# Nanobody substitutions against Exosporium protein C

Target, Exosporium protein C: MVRILDKSAVQSLSRFNPAKSFTIRRSPQKSGIATIAIRIPVNSQPNRVDLIASVGVRGVKGIGQVRFRVFRGNTEIFNTQQGIESTGSEQNYIVTFQAEDRNVKAGTHSYTVTAENRTANTRVDVVGPISFSGLAVKTRN

Starting nanobody, numbered sequentially along the chain: EVQLVESGGGLVQAGESLRLSCAASGSIYGIFEMGWYRQPPGKQREGVAAINIFGDTNYAESVKGRFAISKANAKNTVYLQMNSLRPEDTAVYYCKVEDLGRDYWGQGTQVTVSS

All structures and binding outcomes described here were computed, not measured.

## 1. F32R, E33T and G101N

Nanobody Phe32 lay against target Lys30, Gly32 and Thr114, nanobody Glu33 formed a salt bridge with target Arg25, and nanobody Gly101 grazed target Phe22. Computed binding went down sharply, and the mutant could not be placed reliably. Trading an aromatic ring and an acid for an arginine and a threonine probably suited this basic patch poorly.

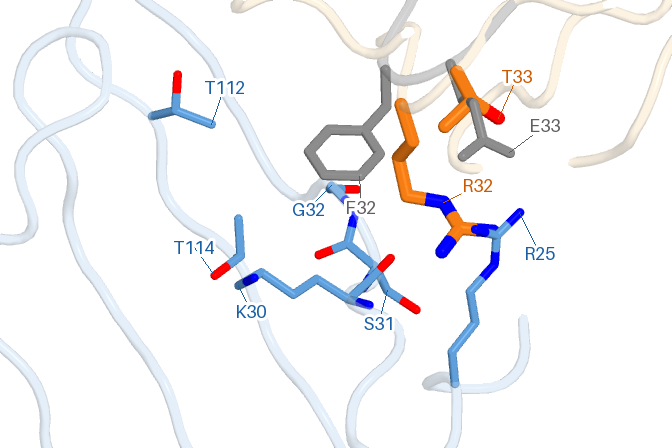
F32R and E33T overlaid on the earlier pose near target Arg25, Lys30 and Thr114, with old side chains gray, new ones orange and target residues blue. These views use one predicted model apiece and draw its polar contacts as dashes; the discussion ignores those that don't recur across predictions.

## 2. F32Q, L100I and G101I

Alongside Phe32 and Gly101, this mutant replaced nanobody Leu100, which rested on target Ser12, Leu13 and Phe22. It ranked far worse than the starting design. Its position on the target was uncertain, and the loss could not be assigned to one substitution.

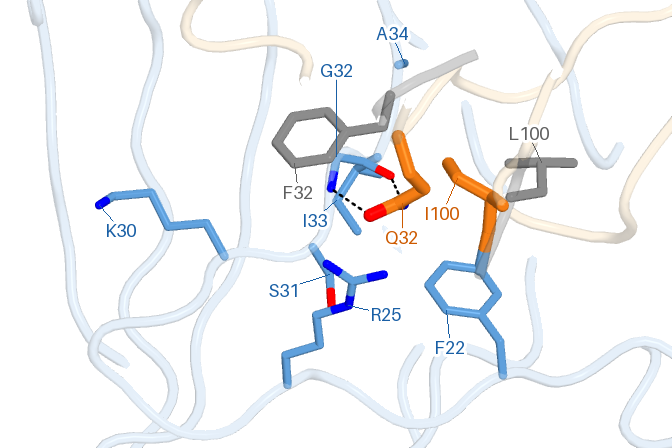
L100I and F32Q near target Phe22, Lys30 and Gly32.

## 3. F54V, L100D and G101S

Nanobody Phe54 contacted target Phe71, Asn74, Thr112 and Thr114, with a backbone hydrogen bond to Asn74. Replacing it together with Leu100 and Gly101 was predicted to diminish binding greatly. No dependable complex emerged, perhaps because nonpolar surface was removed from both CDR2 and CDR3.

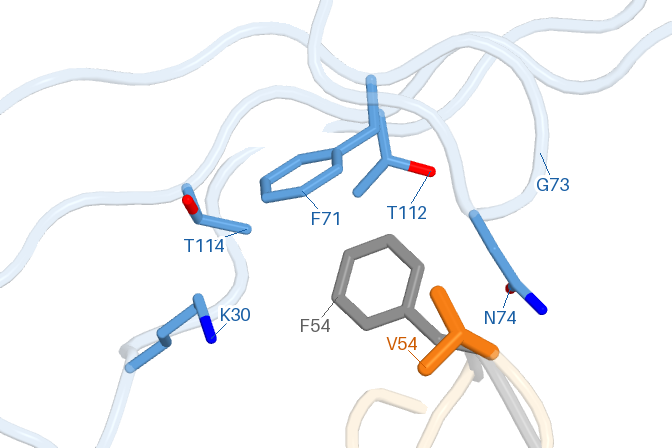
F54V overlaid on the earlier pose near target Phe71, Asn74 and Thr112.

## 4. I28R, I53P and D56N

Nanobody Ile53 leaned on target Thr35, whereas nanobody Ile28 and Asp56 had no persistent partners. The modelled interaction became much weaker, with no well-defined arrangement. Proline may have distorted CDR2, although the accompanying shift toward positive charge could also have contributed.

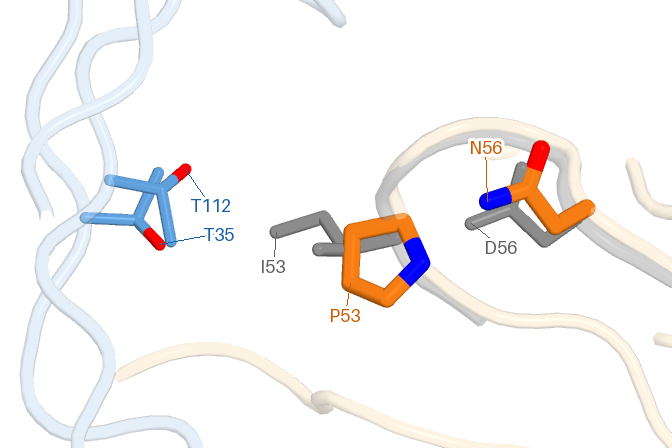
I53P and D56N overlaid on the earlier pose near target Thr35 and Thr112.

## 5. I53F, G101E and R102K

Besides Ile53 and Gly101, this mutant altered nanobody Arg102, which lay along target Lys20 and hydrogen-bonded to its backbone. The combination was expected to hurt binding severely. Its geometry was unresolved, leaving crowding at position 53, lost glycine flexibility and a lost hydrogen bond all plausible.

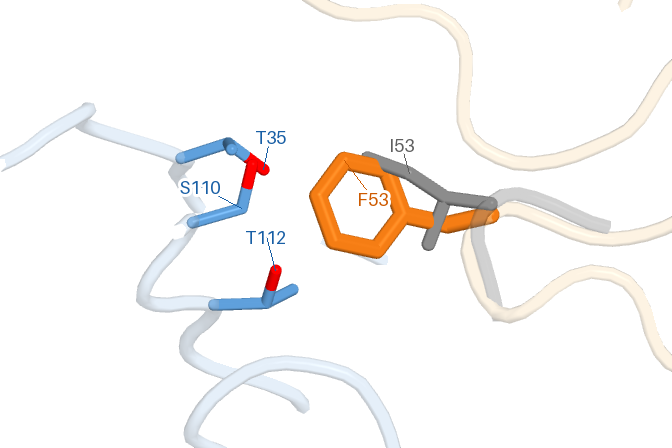
I53F overlaid on the earlier pose near target Thr35, Ser110 and Thr112.

## 6. L100R

Nanobody Leu100, the neighbor of target Ser12, Leu13 and Phe22, was changed alone. The mutant ranked worse and could not be positioned with confidence. A charged side chain was probably a poor match for this largely nonpolar surface.

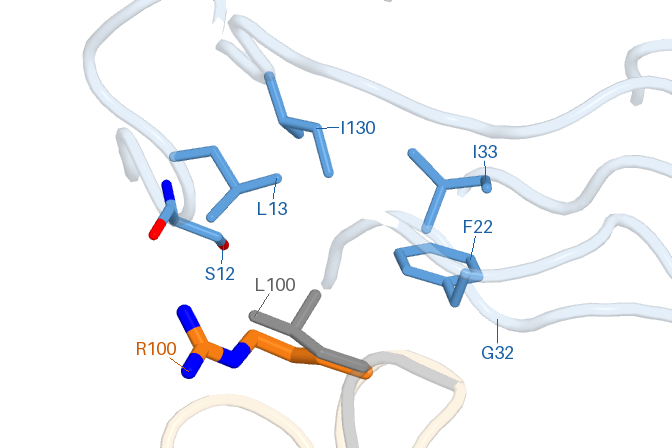
L100R overlaid on the earlier pose near target Ser12, Leu13 and Phe22.

## 7. F54S

Serine replaced the nanobody ring that sat against target Phe71, Asn74, Thr112 and Thr114. Computed binding fell steeply, and no trustworthy placement was found. Serine was likely too small and polar to cover Phe71 and the neighboring threonines.

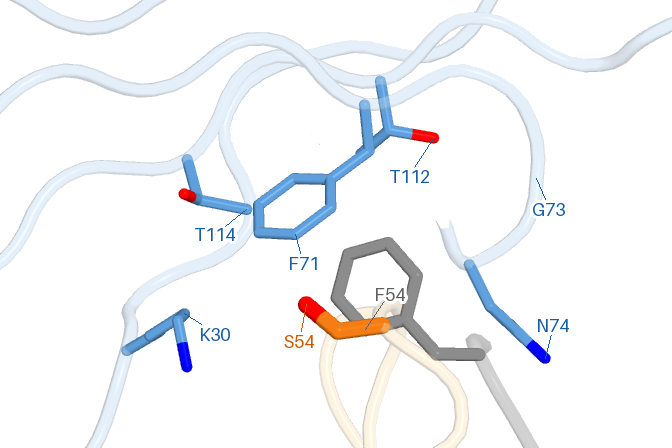
F54S near target Phe71, Asn74, Thr112 and Thr114.

## 8. M34E

Nanobody Met34, in CDR1, made no lasting contact with the target. With glutamate there, the modelled interaction was essentially unchanged. Glu34 also stayed clear of the target, which probably explained the indifference, and the starting design remained the running best.

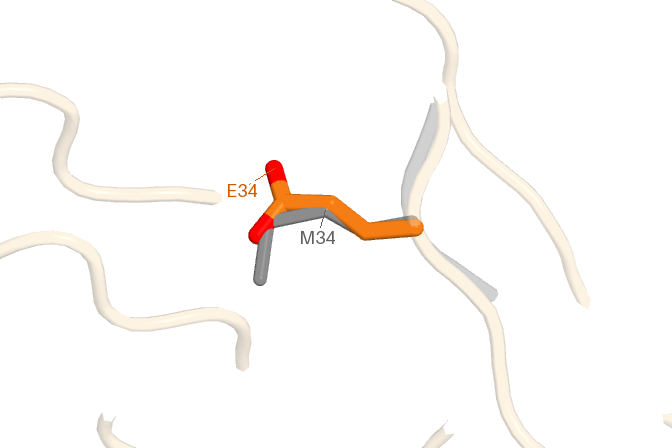
M34E, with no target residue close enough to be drawn.

## 9. F32Q

This mutant isolated the substitution at nanobody Phe32, whose ring met target Lys30, Gly32 and Thr114. Glutamine was predicted to diminish binding markedly and left the complex poorly defined. A target glycine exposes backbone on which a flat ring can lie, and a flexible amide probably could not do the same. This substitution might have sufficed to explain mutant 2.

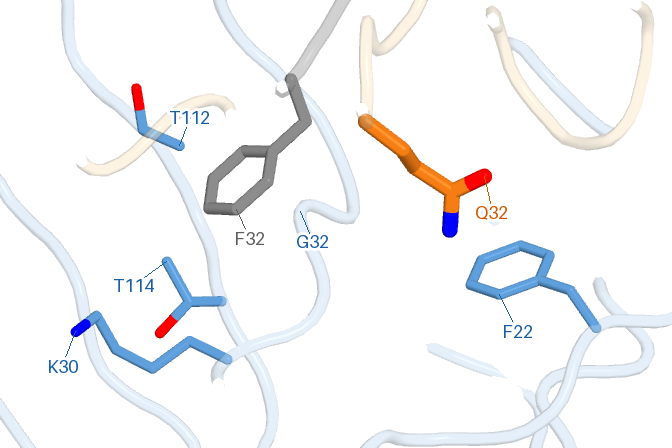
F32Q near target Lys30, Gly32 and Thr114.

## 10. R102D

Aspartate replaced nanobody Arg102, which touched target Lys20 and hydrogen-bonded to its backbone. Computed binding went down, and the nanobody's placement became doubtful. An acid might seem suited to a lysine, but aspartate is short and cannot donate a side-chain hydrogen bond, so arginine's reach and backbone contact apparently mattered more.

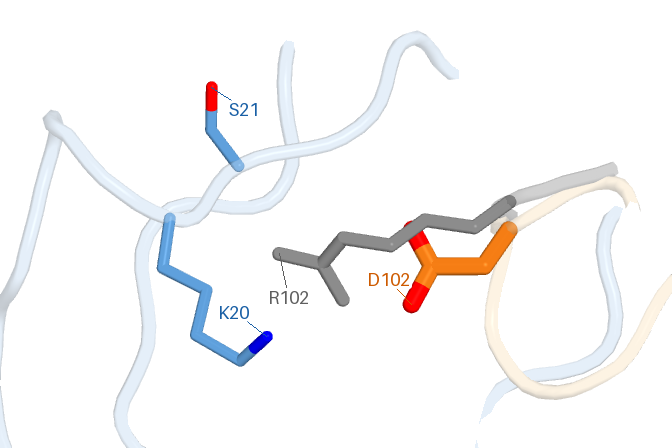
R102D near target Lys20 and Ser21.

## 11. F54L

Leucine was tried in place of nanobody Phe54, which contacted target Phe71, Asn74, Thr112 and Thr114. The modelled interaction became much stronger, and F54L was carried forward in the running best. Leu54 kept Phe71 and Thr112 and reached target Lys30, while giving up Thr114 and Asn74, including the hydrogen bond. Nanobody Asp56 also gained a salt bridge with Lys30. Leucine probably preserved the nonpolar cover that serine lacked, while letting CDR2 settle closer to the lysine.

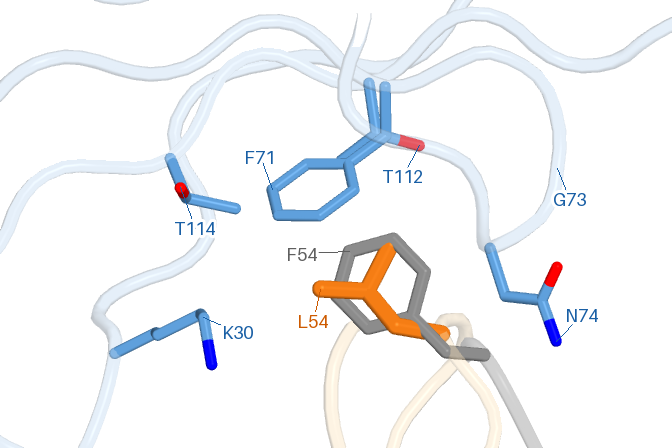
F54L near target Lys30, Phe71, Asn74 and Thr112.

## 12. E98K, L100N and G101D

Nanobody Glu98 formed a salt bridge with target Arg25, while Leu100 and Gly101 both bordered target Phe22. The mutant ranked far below the running best and yielded no credible complex. Repulsion between the new lysine and Arg25 was one likely cause, and loss of the nonpolar leucine another.

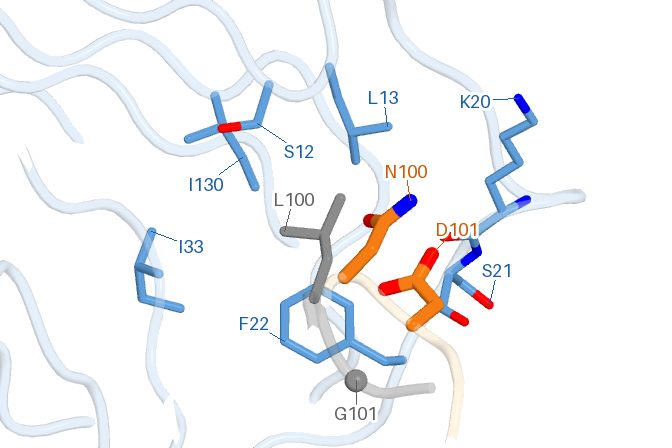
L100N and G101D overlaid on the earlier pose near target Leu13, Lys20 and Phe22.

## 13. L54E

Nanobody Leu54 nestled among target Lys30, Phe71 and Thr112. Glutamate was expected to hurt binding badly, and the mutant had no reliable orientation. Despite the nearby lysine, a carboxylate was probably too costly to bury against Phe71, consistent with the serine result.

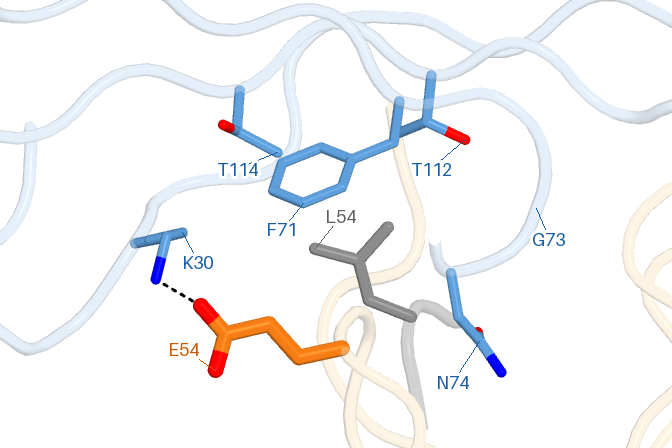
L54E near target Lys30, Phe71 and Thr112.

## 14. L100R

This substitution was revisited with Leu54 present, where nanobody Leu100 still touched target Ser12, Leu13 and Phe22. The modelled interaction weakened. Arg100 retained only Ser12, although nanobody Phe32 picked up target Thr112. Losing Leu13 and Phe22 supported the inference that position 100 needed a nonpolar side chain.

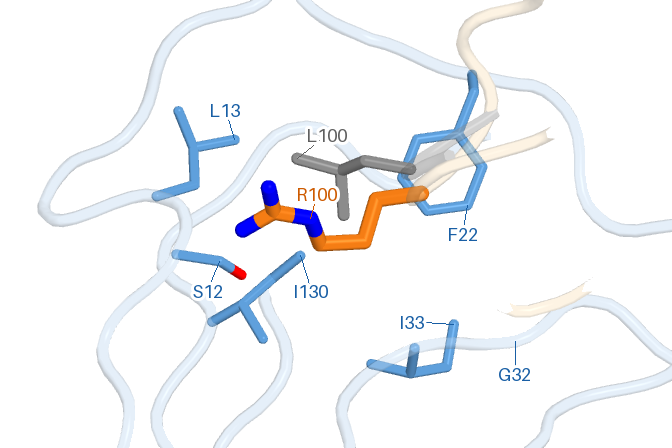
L100R near target Ser12, Leu13 and Phe22.

## 15. F32E, I53L and E98Q

In the running best, nanobody Phe32 covered target Lys30, Ser31, Gly32 and Thr114, Ile53 met target Thr35 and Thr112, and Glu98 paired with target Arg25. Computed binding dropped substantially, leaving the new contacts unknown. Removing the ring and neutralizing the acid could each have contributed, and the effect of I53L was not separable.

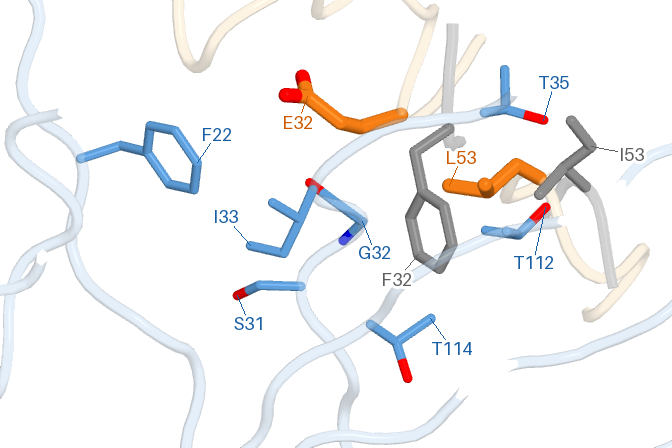
F32E and I53L near target Gly32, Thr35, Thr112 and Thr114.

## 16. Y29T, E98D and L100F

Nanobody Tyr29 touched target Ser12, Glu98 was paired with target Arg25, and Leu100 rested on target Ser12, Leu13 and Phe22. Together the substitutions were predicted to boost binding, and all three joined F54L in the running best.

Thr29 had no stable partner, and Asp98 preserved the salt bridge. Phe100 occupied a different site from the leucine, along target Gly32, Ile33, Ala34, Thr35 and Thr112. Nanobody Asn58 gained target Gln29, while Ile53 lost Thr35 and Leu54 lost Thr112. A broad ring may have suited this stretch of strand with its mostly small side chains, but no mutant isolated its contribution.

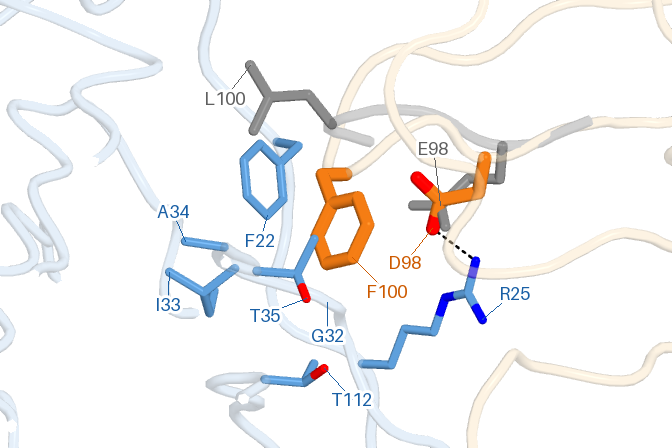
L100F and E98D near target Arg25, Gly32, Ile33, Ala34 and Thr35.

## 17. F32Y, L54F and G101D

Nanobody Phe32 lay on target Lys30, Ser31, Gly32 and Thr114, Leu54 on target Lys30 and Phe71, and Gly101 brushed target Phe22 and Gly32. The mutant ranked much worse, without a convincing bound structure. Restoring Phe54 probably undid the earlier gain, though the added hydroxyl and acid may also have fitted poorly.

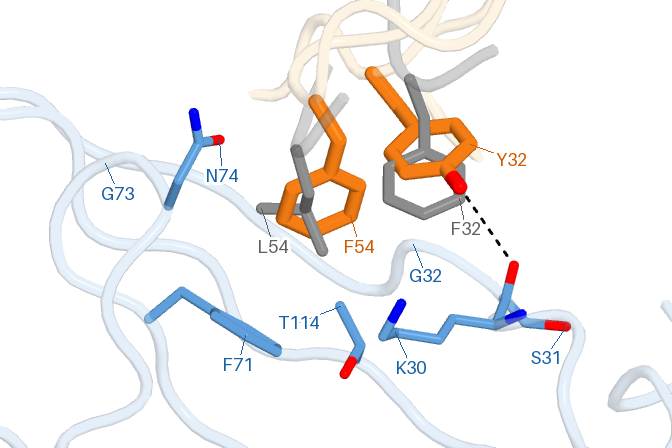
L54F and F32Y near target Lys30, Gly32, Phe71 and Asn74.

## 18. F32E, L54M and D56S

Nanobody Phe32, Leu54 and Asp56 all contacted target Lys30, the first two through packing and the last through a salt bridge. A large fall in computed binding followed, and no arrangement could be trusted. Loss of the ring and the salt bridge offered likely explanations, so little was learned about methionine itself.

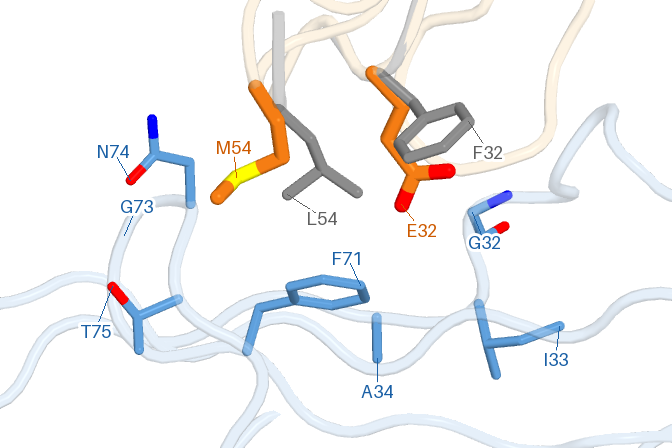
F32E and L54M overlaid on the earlier pose near target Gly32, Phe71 and Asn74.

## Final design and target preferences

The best design overall was mutant 16, carrying Y29T, F54L, E98D and L100F. It ranked far better than the start, and its interface was predicted with confidence.

Final sequence: EVQLVESGGGLVQAGESLRLSCAASGSITGIFEMGWYRQPPGKQREGVAAINILGDTNYAESVKGRFAISKANAKNTVYLQMNSLRPEDTAVYYCKVDDFGRDYWGQGTQVTVSS

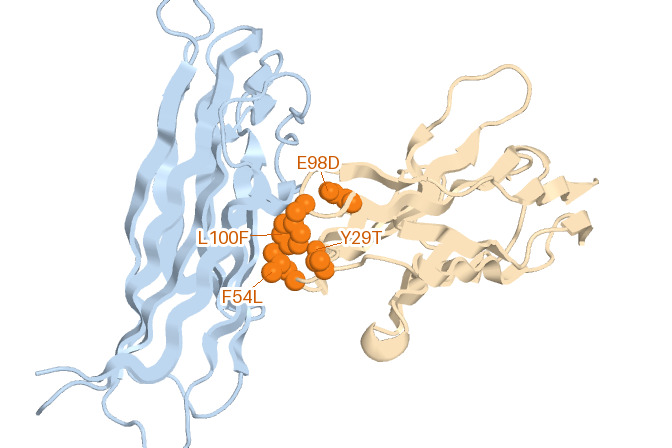
The final complex, with the target pale blue, the nanobody pale orange and side chains differing from the start shown as orange spheres.

The predictions favored nonpolar side chains laid across the target's strands. Phenylalanine at nanobody position 32 covered target Lys30 to Gly32 and Thr114, and every mutant that replaced it ranked far worse. At position 54, beside target Lys30 and Phe71, leucine was preferred to phenylalanine. Position 100 accommodated leucine or, in the final combination, phenylalanine along target Gly32 to Thr35. Nanobody Ile53 on target Thr112 and Asn58 on target Gln29 completed the packing.

The favored designs also met the target's basic residues with acids: nanobody Glu33 and Asp98 at target Arg25, and Asp56 at target Lys30. These were never tested singly. Nanobody Lys96 remained near Arg25, a possible repulsion that was not explored.

The predictions disfavored glutamine at nanobody position 32, serine or glutamate at 54, arginine at 100 and, in the starting design, aspartate at 102. Every mutant that replaced nanobody Gly101 also ranked far worse, but always with other substitutions, so the case for keeping it remained tentative.